# Fitting a nanobody to a helical patch of charge and grease

A surface that mixes charged and oily side chains asks a binder to cover the hydrophobic ones without stranding the charges, which need water or a polar partner. The site considered here, on Craniofacial development protein 2-like from Sitophilus oryzae, poses that problem: its helices and loops carry acidic groups and an arginine among leucines, isoleucines and a phenylalanine.

Target sequence: METEDQKLNIVSVYSPEDNKPKQERESFYDQLQNTIQSLPSDQQILILGDFNARIGNQIIPGIKQRFNENVLNDNGELMIDLCRFNELRINNTFYDHKEQHKFTFSNTRGHRSTIDYIVTNRYIHPLQILDIRTLNSADVGSDHSLLLAKIKLKFKPHKKLGQATQEVKINIESLWDLSIK

Starting nanobody (VHH): QVQLQESGGGLVQAGGSLRLSCATSTHLSDDYDLAWFRQAPGKEREFVAVLISRLKRTDYANSVKNRFTISRDNAKNTVYLQMNSLKPEDTAVYYCAAVGRGGGLYYPEDYDNWGQGTQVTVSS

The predicted pose of the binder on its target:
Amino acid sequence: METEDQKLNIVSVYSPEDNKPKQERESFYDQLQNTIQSLPSDQQILILGDFNARIGNQIIPGIKQRFNENVLNDNGELMIDLCRFNELRINNTFYDHKEQHKFTFSNTRGHRSTIDYIVTNRYIHPLQILDIRTLNSADVGSDHSLLLAKIKLKFKPHKKLGQATQEVKINIESLWDLSIK
Amino acid sequence: QVQLQESGGGLVQAGGSLRLSCATSTHLSDDYDLAWFRQAPGKEREFVAVLISRLKRTDYANSVKNRFTISRDNAKNTVYLQMNSLKPEDTAVYYCAAVGRGGGLYYPEDYDNWGQGTQVTVSS
């Protein structure tokens, strides 16, 4: 039997674009809510991927910070409310990087936005999120940039009494790059 | 800026029902989230129920789940708390609260607008 405090639940998302019908976009966020509620409420939850949501830069304590673009779209409002309801933190906004490291999307007309996020619940403490940035070193053949997140995860040590909690780092590259030490 | 006034409190026997009303001074847009909190004597104000308008979702404290229902009537500018199967432990002053695109939802400090409170007393 695994201990509940060692489990990490990862949810990958791909939201409908902002130009899709309102009902389709709302259905996605409703399904995401149902998925979150199906998970054990006392476990680590990491939600990541393309939310197709522009969440602005207004500070919402515990949820988002100001280090983000200043555009808020309708999907962004849905995403923020989902995070408020579930007490989720949108980690990208907590890291003050230059603009080339904040945007995750660029269209063929050169318009840039942030629509890809790393979202965590309260069982992943903010101090465990070491850094989040986009990587601009090369064109990767996509209208999305690579998103790197450095996360310290906690695991119980093997059966040795008195040992400190073992520290594990996970790096996310190409949206899904994970490493466990 | 937004004024809230609760009504419908009173004395009720255990197992009974009450419906609290919260009149708002003006129409609140769907950007406002609505909640009920309560405060028993000598205790801190605690979360009871929330309605997240844009998501059309509700949440409740564990102690009141399946007994209480939060709702709103936009035509009447009123928020309700239907309280069924009342227990003596539900005795408290009940407060209506609202926040326009605020931060969290579950703590008193998350809300900018409060009513004056209405007393609910549940006798055994």

Residues are numbered sequentially along each chain, not by an antibody scheme. Every structure and binding effect described here is a computational prediction, not a measurement.

At the start, the binder's CDR2 loop lay against target D81, L82 and F85, while CDR3 met target E77, R84, F85 and E87. Each trial mutated the best design so far, called the baseline, and was compared with it.

## Trial 1: L55V + L105I

L55V + L105I ranked worse than the starting design. Binder L55 had rested against target D81 and L82, and binder L105 against target R84. Both replacements branch closer to the backbone, and valine is shorter, so they may have reached these partners less well. The variant had no reliable placement on the target to confirm this.

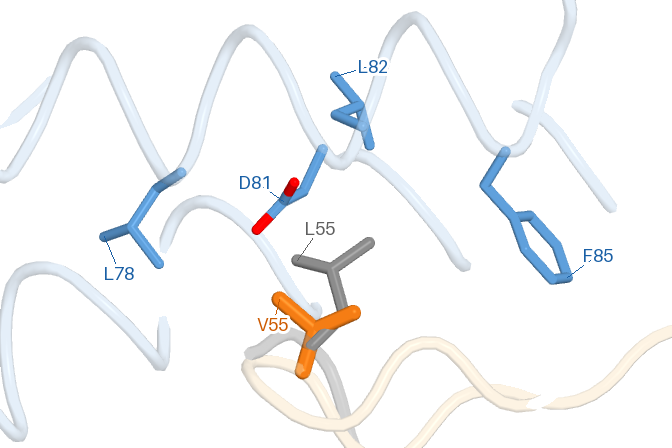
L55V near target L78, D81, L82 and F85, with the old side chain in gray, the new one in orange and target residues in blue. Here and below, any dashes link polar atoms that lie close in one sampled model; the text goes by what most predictions agree on, which may be fewer bonds.

## Trial 2: R57K + R101L

R57K + R101L was a predicted loss. Binder R57 had formed a salt bridge to target D30, hydrogen-bonded to N34 and Q37, and leaned on Q33 and F85. Binder R101 had paired with target E77. Lysine lacks arginine's broad array of hydrogen-bond donors, and leucine has no charge. Either could have mattered, but the new complex was too uncertain to tell.

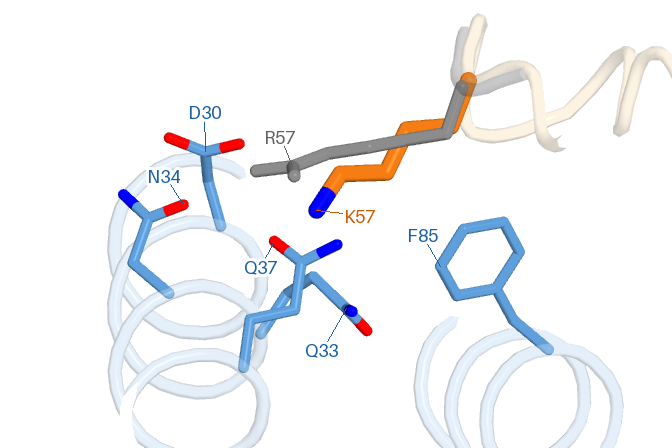
R57K, overlaid on the earlier pose, with target D30, Q33, N34, Q37 and F85.

## Trial 3: D30S + L55F

D30S + L55F ranked better and became the baseline. Binder F55 kept the leucine's contacts with target D81 and L82 and also reached Q33 and F85, suggesting that the larger ring filled the space between the helices more fully.

Binder position 30, in CDR1, had no lasting contact before or after. Elsewhere, binder D31 no longer sat near the like-charged target E77, and binder G102 lost a backbone hydrogen bond to target R84. The ring is a plausible explanation, though neither mutation was tested alone.

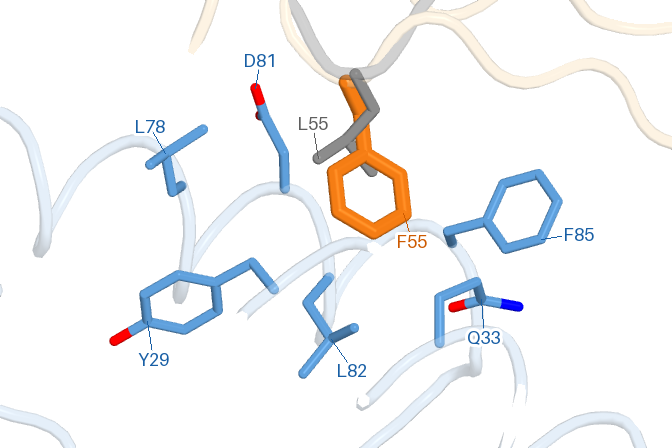
L55F among target Y29, Q33, L78, D81, L82 and F85.

## Trial 4: G103Q + Y106N

With G103Q + Y106N, the design was far less likely to bind, by the model. The backbone of binder G103 had hydrogen-bonded to target R84, while binder Y106 had bonded to the backbone of target F85 and lain against E87. No dependable arrangement emerged. Glutamine may have restricted the loop's shape, and asparagine probably could not match tyrosine's reach.

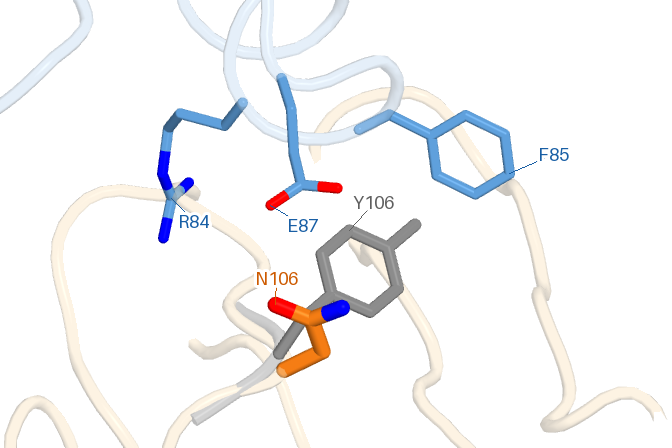
Y106N, superimposed on the earlier pose, beside target R84, F85 and E87.

## Trial 5: F55L + L105R

F55L + L105R brought a large predicted loss, and the binder's position became uncertain. The first mutation removed the ring that spanned target Q33, D81, L82 and F85. The second put a positive charge where leucine had touched target R84. Since the starting design had tolerated L55, repulsion between the arginines is a reasonable suspect, although it was not isolated.

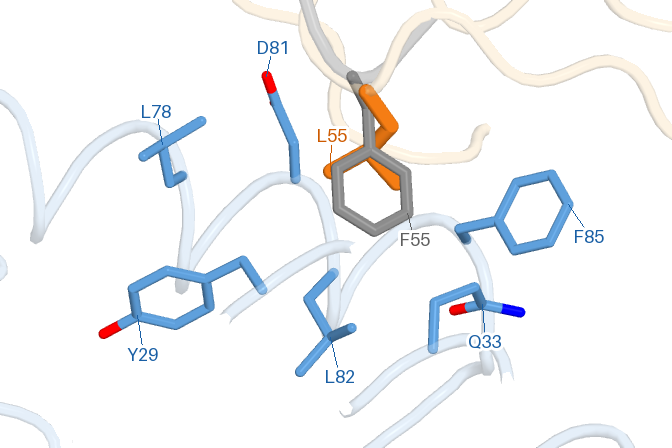
F55L, laid over the earlier pose, with target Q33, D81, L82 and F85 among its neighbours.

## Trial 6: Y106L

Y106L alone ranked far worse. Leucine is hydrophobic, but it has neither a hydroxyl to offer the backbone of target F85 nor a flat ring to lay against target E87. The variant could not be placed with confidence, which suggests that this tyrosine helped anchor CDR3.

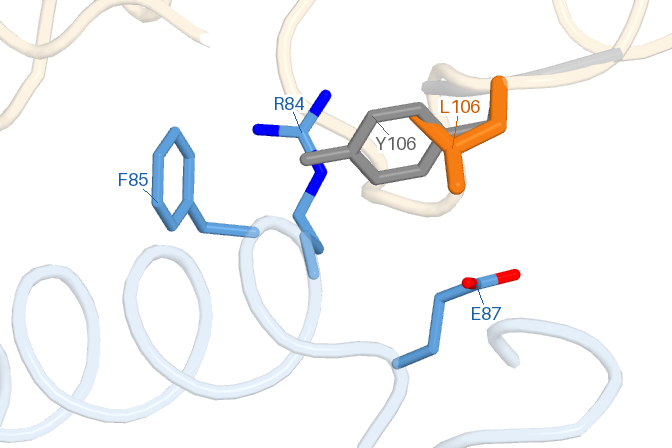
Y106L, overlaid on the earlier pose, next to target R84, F85 and E87.

## Trial 7: D33E + R101S

D33E + R101S was far inferior by the score. Binder D33 had made a salt bridge with target R84 while sitting near the acidic D81, and binder R101 had made one with target E77. Glutamate keeps the charge but extends it, whereas serine removes it. Both pairings may have suffered, though there was no trustworthy structure to inspect.

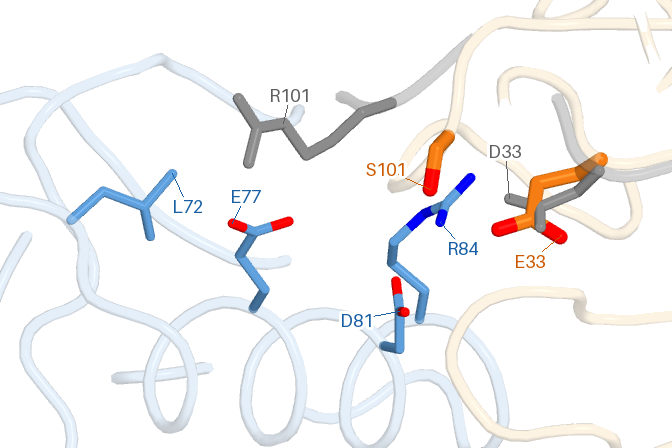
D33E + R101S, set onto the earlier pose, with target L72, E77, D81 and R84.

## Trial 8: G102N

G102N gave a predicted gain and was carried forward. The binder's glycine had only grazed target Q58, I59 and I60, whereas asparagine settled against Q58. As the sole mutation, it accounts for the gain, perhaps because a modest polar side chain suits a neighbouring glutamine and extends the interface onto this loop.

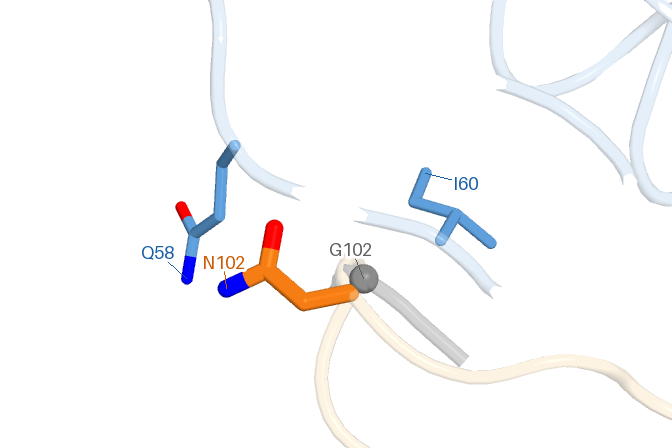
G102N beside target Q58 and I60.

## Trial 9: G100Y

The model rated G100Y far less likely to bind. In the baseline, the backbone of binder G100 hydrogen-bonded to target R84. The variant had no convincing bound position, so its contacts cannot explain the result. A bulky ring may have crowded the base of CDR3 or disturbed a backbone shape that glycine allowed.

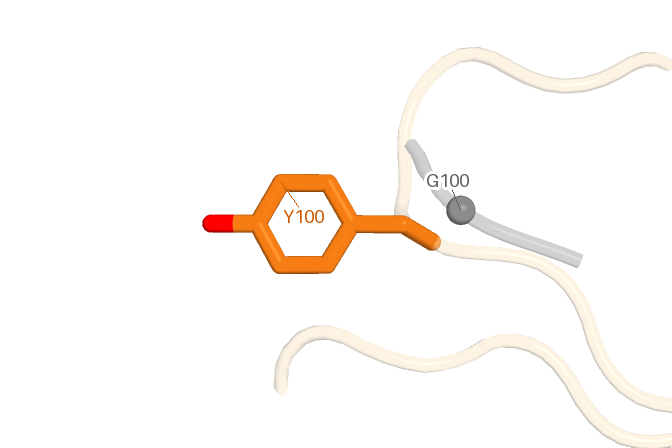
G100Y, overlaid on the earlier pose, with no target residue close enough to be drawn.

## Trial 10: D59W

D59W ranked worse. Binder D59 had touched target F85, and tryptophan reached Q33, D81 and L82 as well, but the binder shifted. Its F47 and V50 met target F85, its I52 lost target D81 and F85, and its F55 traded target Q33 for E77. The large ring seems to have competed for a surface that CDR2 already covered.

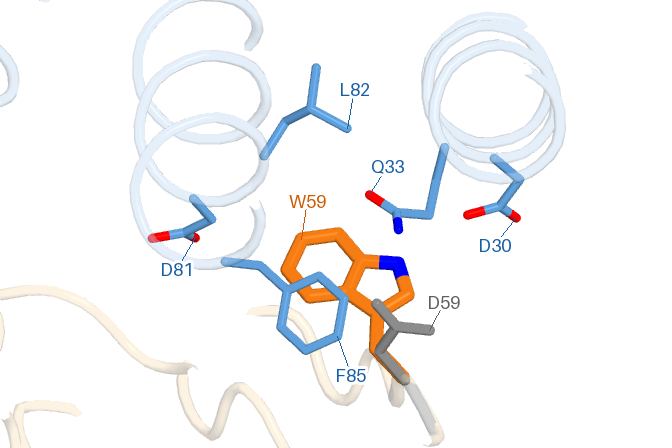
D59W, with the old binder laid onto the new pose, near target D30, Q33, D81, L82 and F85.

## Trial 11: R54P + R101S

R54P + R101S produced a large predicted loss, with no well-defined complex. Both binder arginines had formed salt bridges to target E77, so the pair of mutations removed that acid's positive partners. Proline may also have distorted CDR2. R101S had now appeared in two heavy losses, but never by itself.

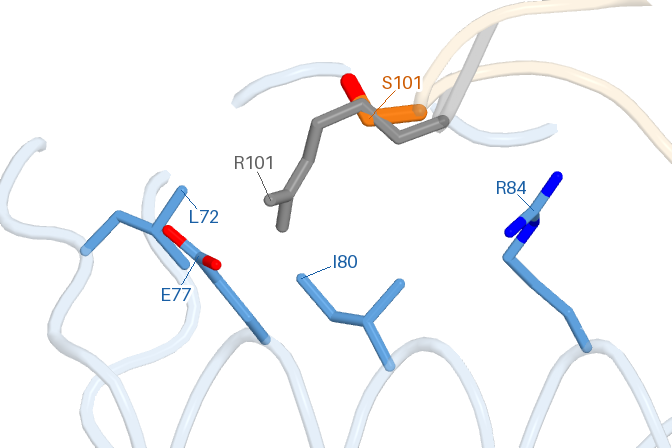
R101S, superimposed on the earlier pose, with target L72, E77, I80 and R84.

## Trial 12: D59E + Y106F

D59E + Y106F was inferior by the score. Binder E59 still touched target F85, and binder F106 kept the tyrosine's packing against target F85 and E87. The hydrogen bond to the F85 backbone disappeared. That points to a role for the hydroxyl, although the longer acid may have contributed to the loss.

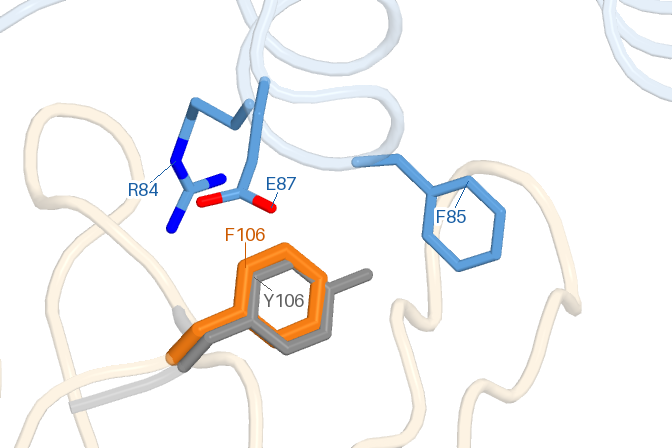
Y106F against target R84, F85 and E87.

## Trial 13: I52L + G104R

I52L + G104R was superior by the score and became the baseline. Binder L52 touched target D81 and F85, as isoleucine had. Binder G104 had only brushed target I60 and R84, whereas R104 lay against P61. In addition, binder R101 gained contact with target L72, and binder L105 with target F85. The arginine made no salt bridge, so closer packing may explain the gain, with each mutation's share unknown.

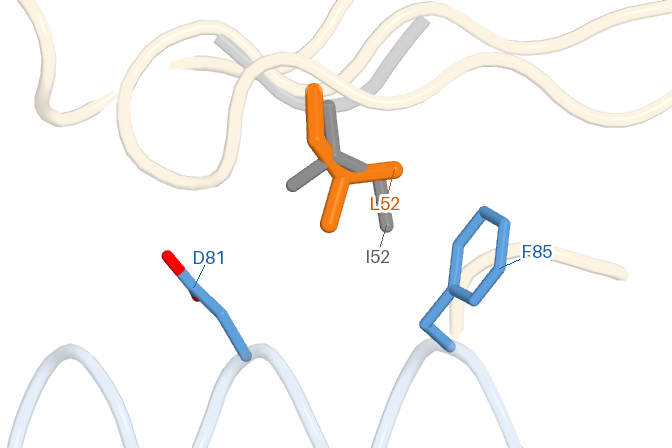
I52L next to target D81 and F85.

## Trial 14: N102F + L105W

N102F + L105W ranked worse. Binder F102 kept target Q58 and added I60, L72 and I80, while binder W105 retained target R84 and F85. Binder R54 also gained target L78, and binder K56 paired with target E26.

However, binder D33 lost its salt bridge to target R84, along with its unfavorable proximity to D81, and binder L52 lost contact with target D81. The larger rings may have gained peripheral surface at the expense of the central fit.

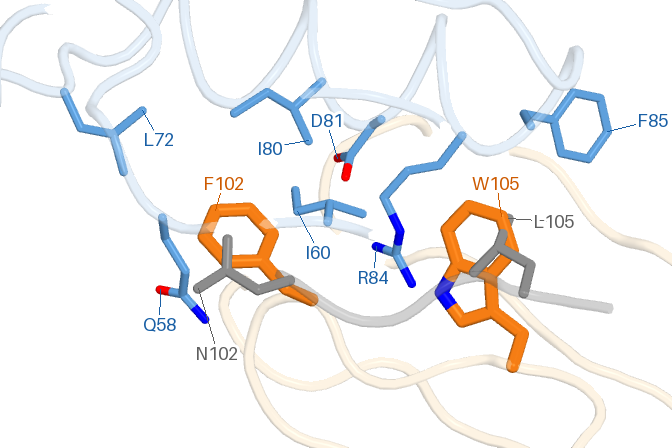
N102F + L105W with target Q58, I60, L72, I80, D81, R84 and F85.

## Trial 15: T58F + L105W

T58F + L105W left the design far less likely to bind, by the model. Binder T58 had made only glancing contact with target F85, while binder L105 had fitted against target R84 and F85. With no reliable structure, crowding is only a guess. Every replacement of L105 accompanied a loss, though always alongside another mutation.

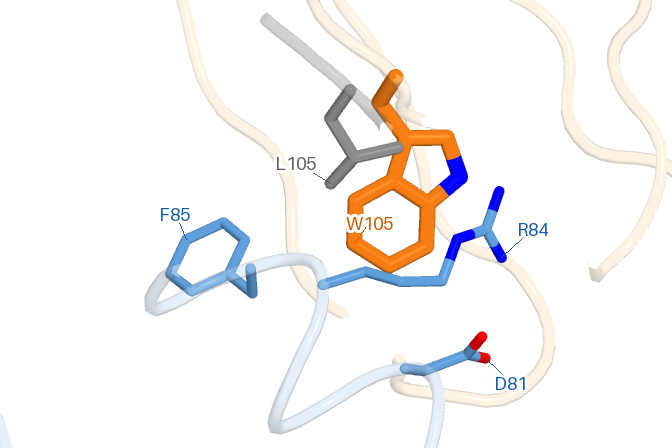
L105W near target D81, R84 and F85.

## What this target wants from a binder

The best design came from trial 13. It carried D30S + I52L + L55F + G102N + G104R, ranked far better than the start and had a confidently predicted interface.

Final nanobody: QVQLQESGGGLVQAGGSLRLSCATSTHLSSDYDLAWFRQAPGKEREFVAVLLSRFKRTDYANSVKNRFTISRDNAKNTVYLQMNSLKPEDTAVYYCAAVGRNGRLYYPEDYDNWGQGTQVTVSS

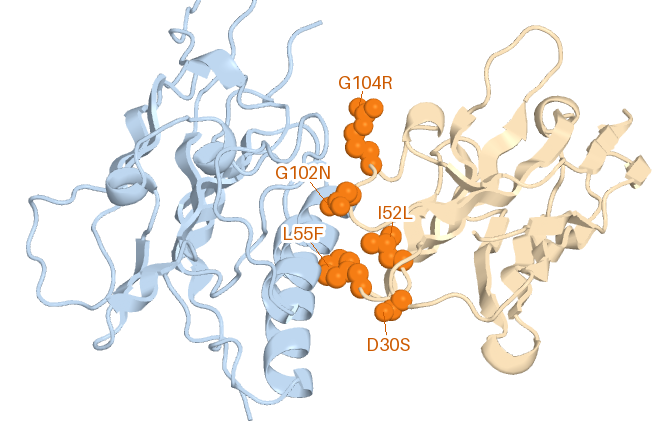
The whole final complex, with the target in pale blue, the binder in pale orange and side chains that differ from the start as orange spheres.

The predictions favor hydrophobic cover around target L82 and F85, supplied here by an aromatic ring at binder position 55 and leucines at 52 and 105. Around it they favor complementary charges: binder R54 facing target E77 and D81, binder R101 facing target E77, binder R57 facing target D30, and binder D33 facing target R84.

In the binder's CDR3, they favor glycines at 100 and 103, whose backbones bond to target R84, and a tyrosine at 106 that offers both ring and hydroxyl near target F85 and E87. A modest polar side chain at binder 102 suits target Q58, and a long one at binder 104 can reach target P61. Single mutations support the choices at 100, 102 and 106, while the others rest on paired mutations and modelled contacts.

The predictions argue against stripping out the salt-bridging arginines, replacing the tyrosine, or adding large rings at binder positions 59 and 100, and possibly at 58, 102 and 105. Extra contacts did not bring a predicted gain when they displaced the central packing around target D81 and F85.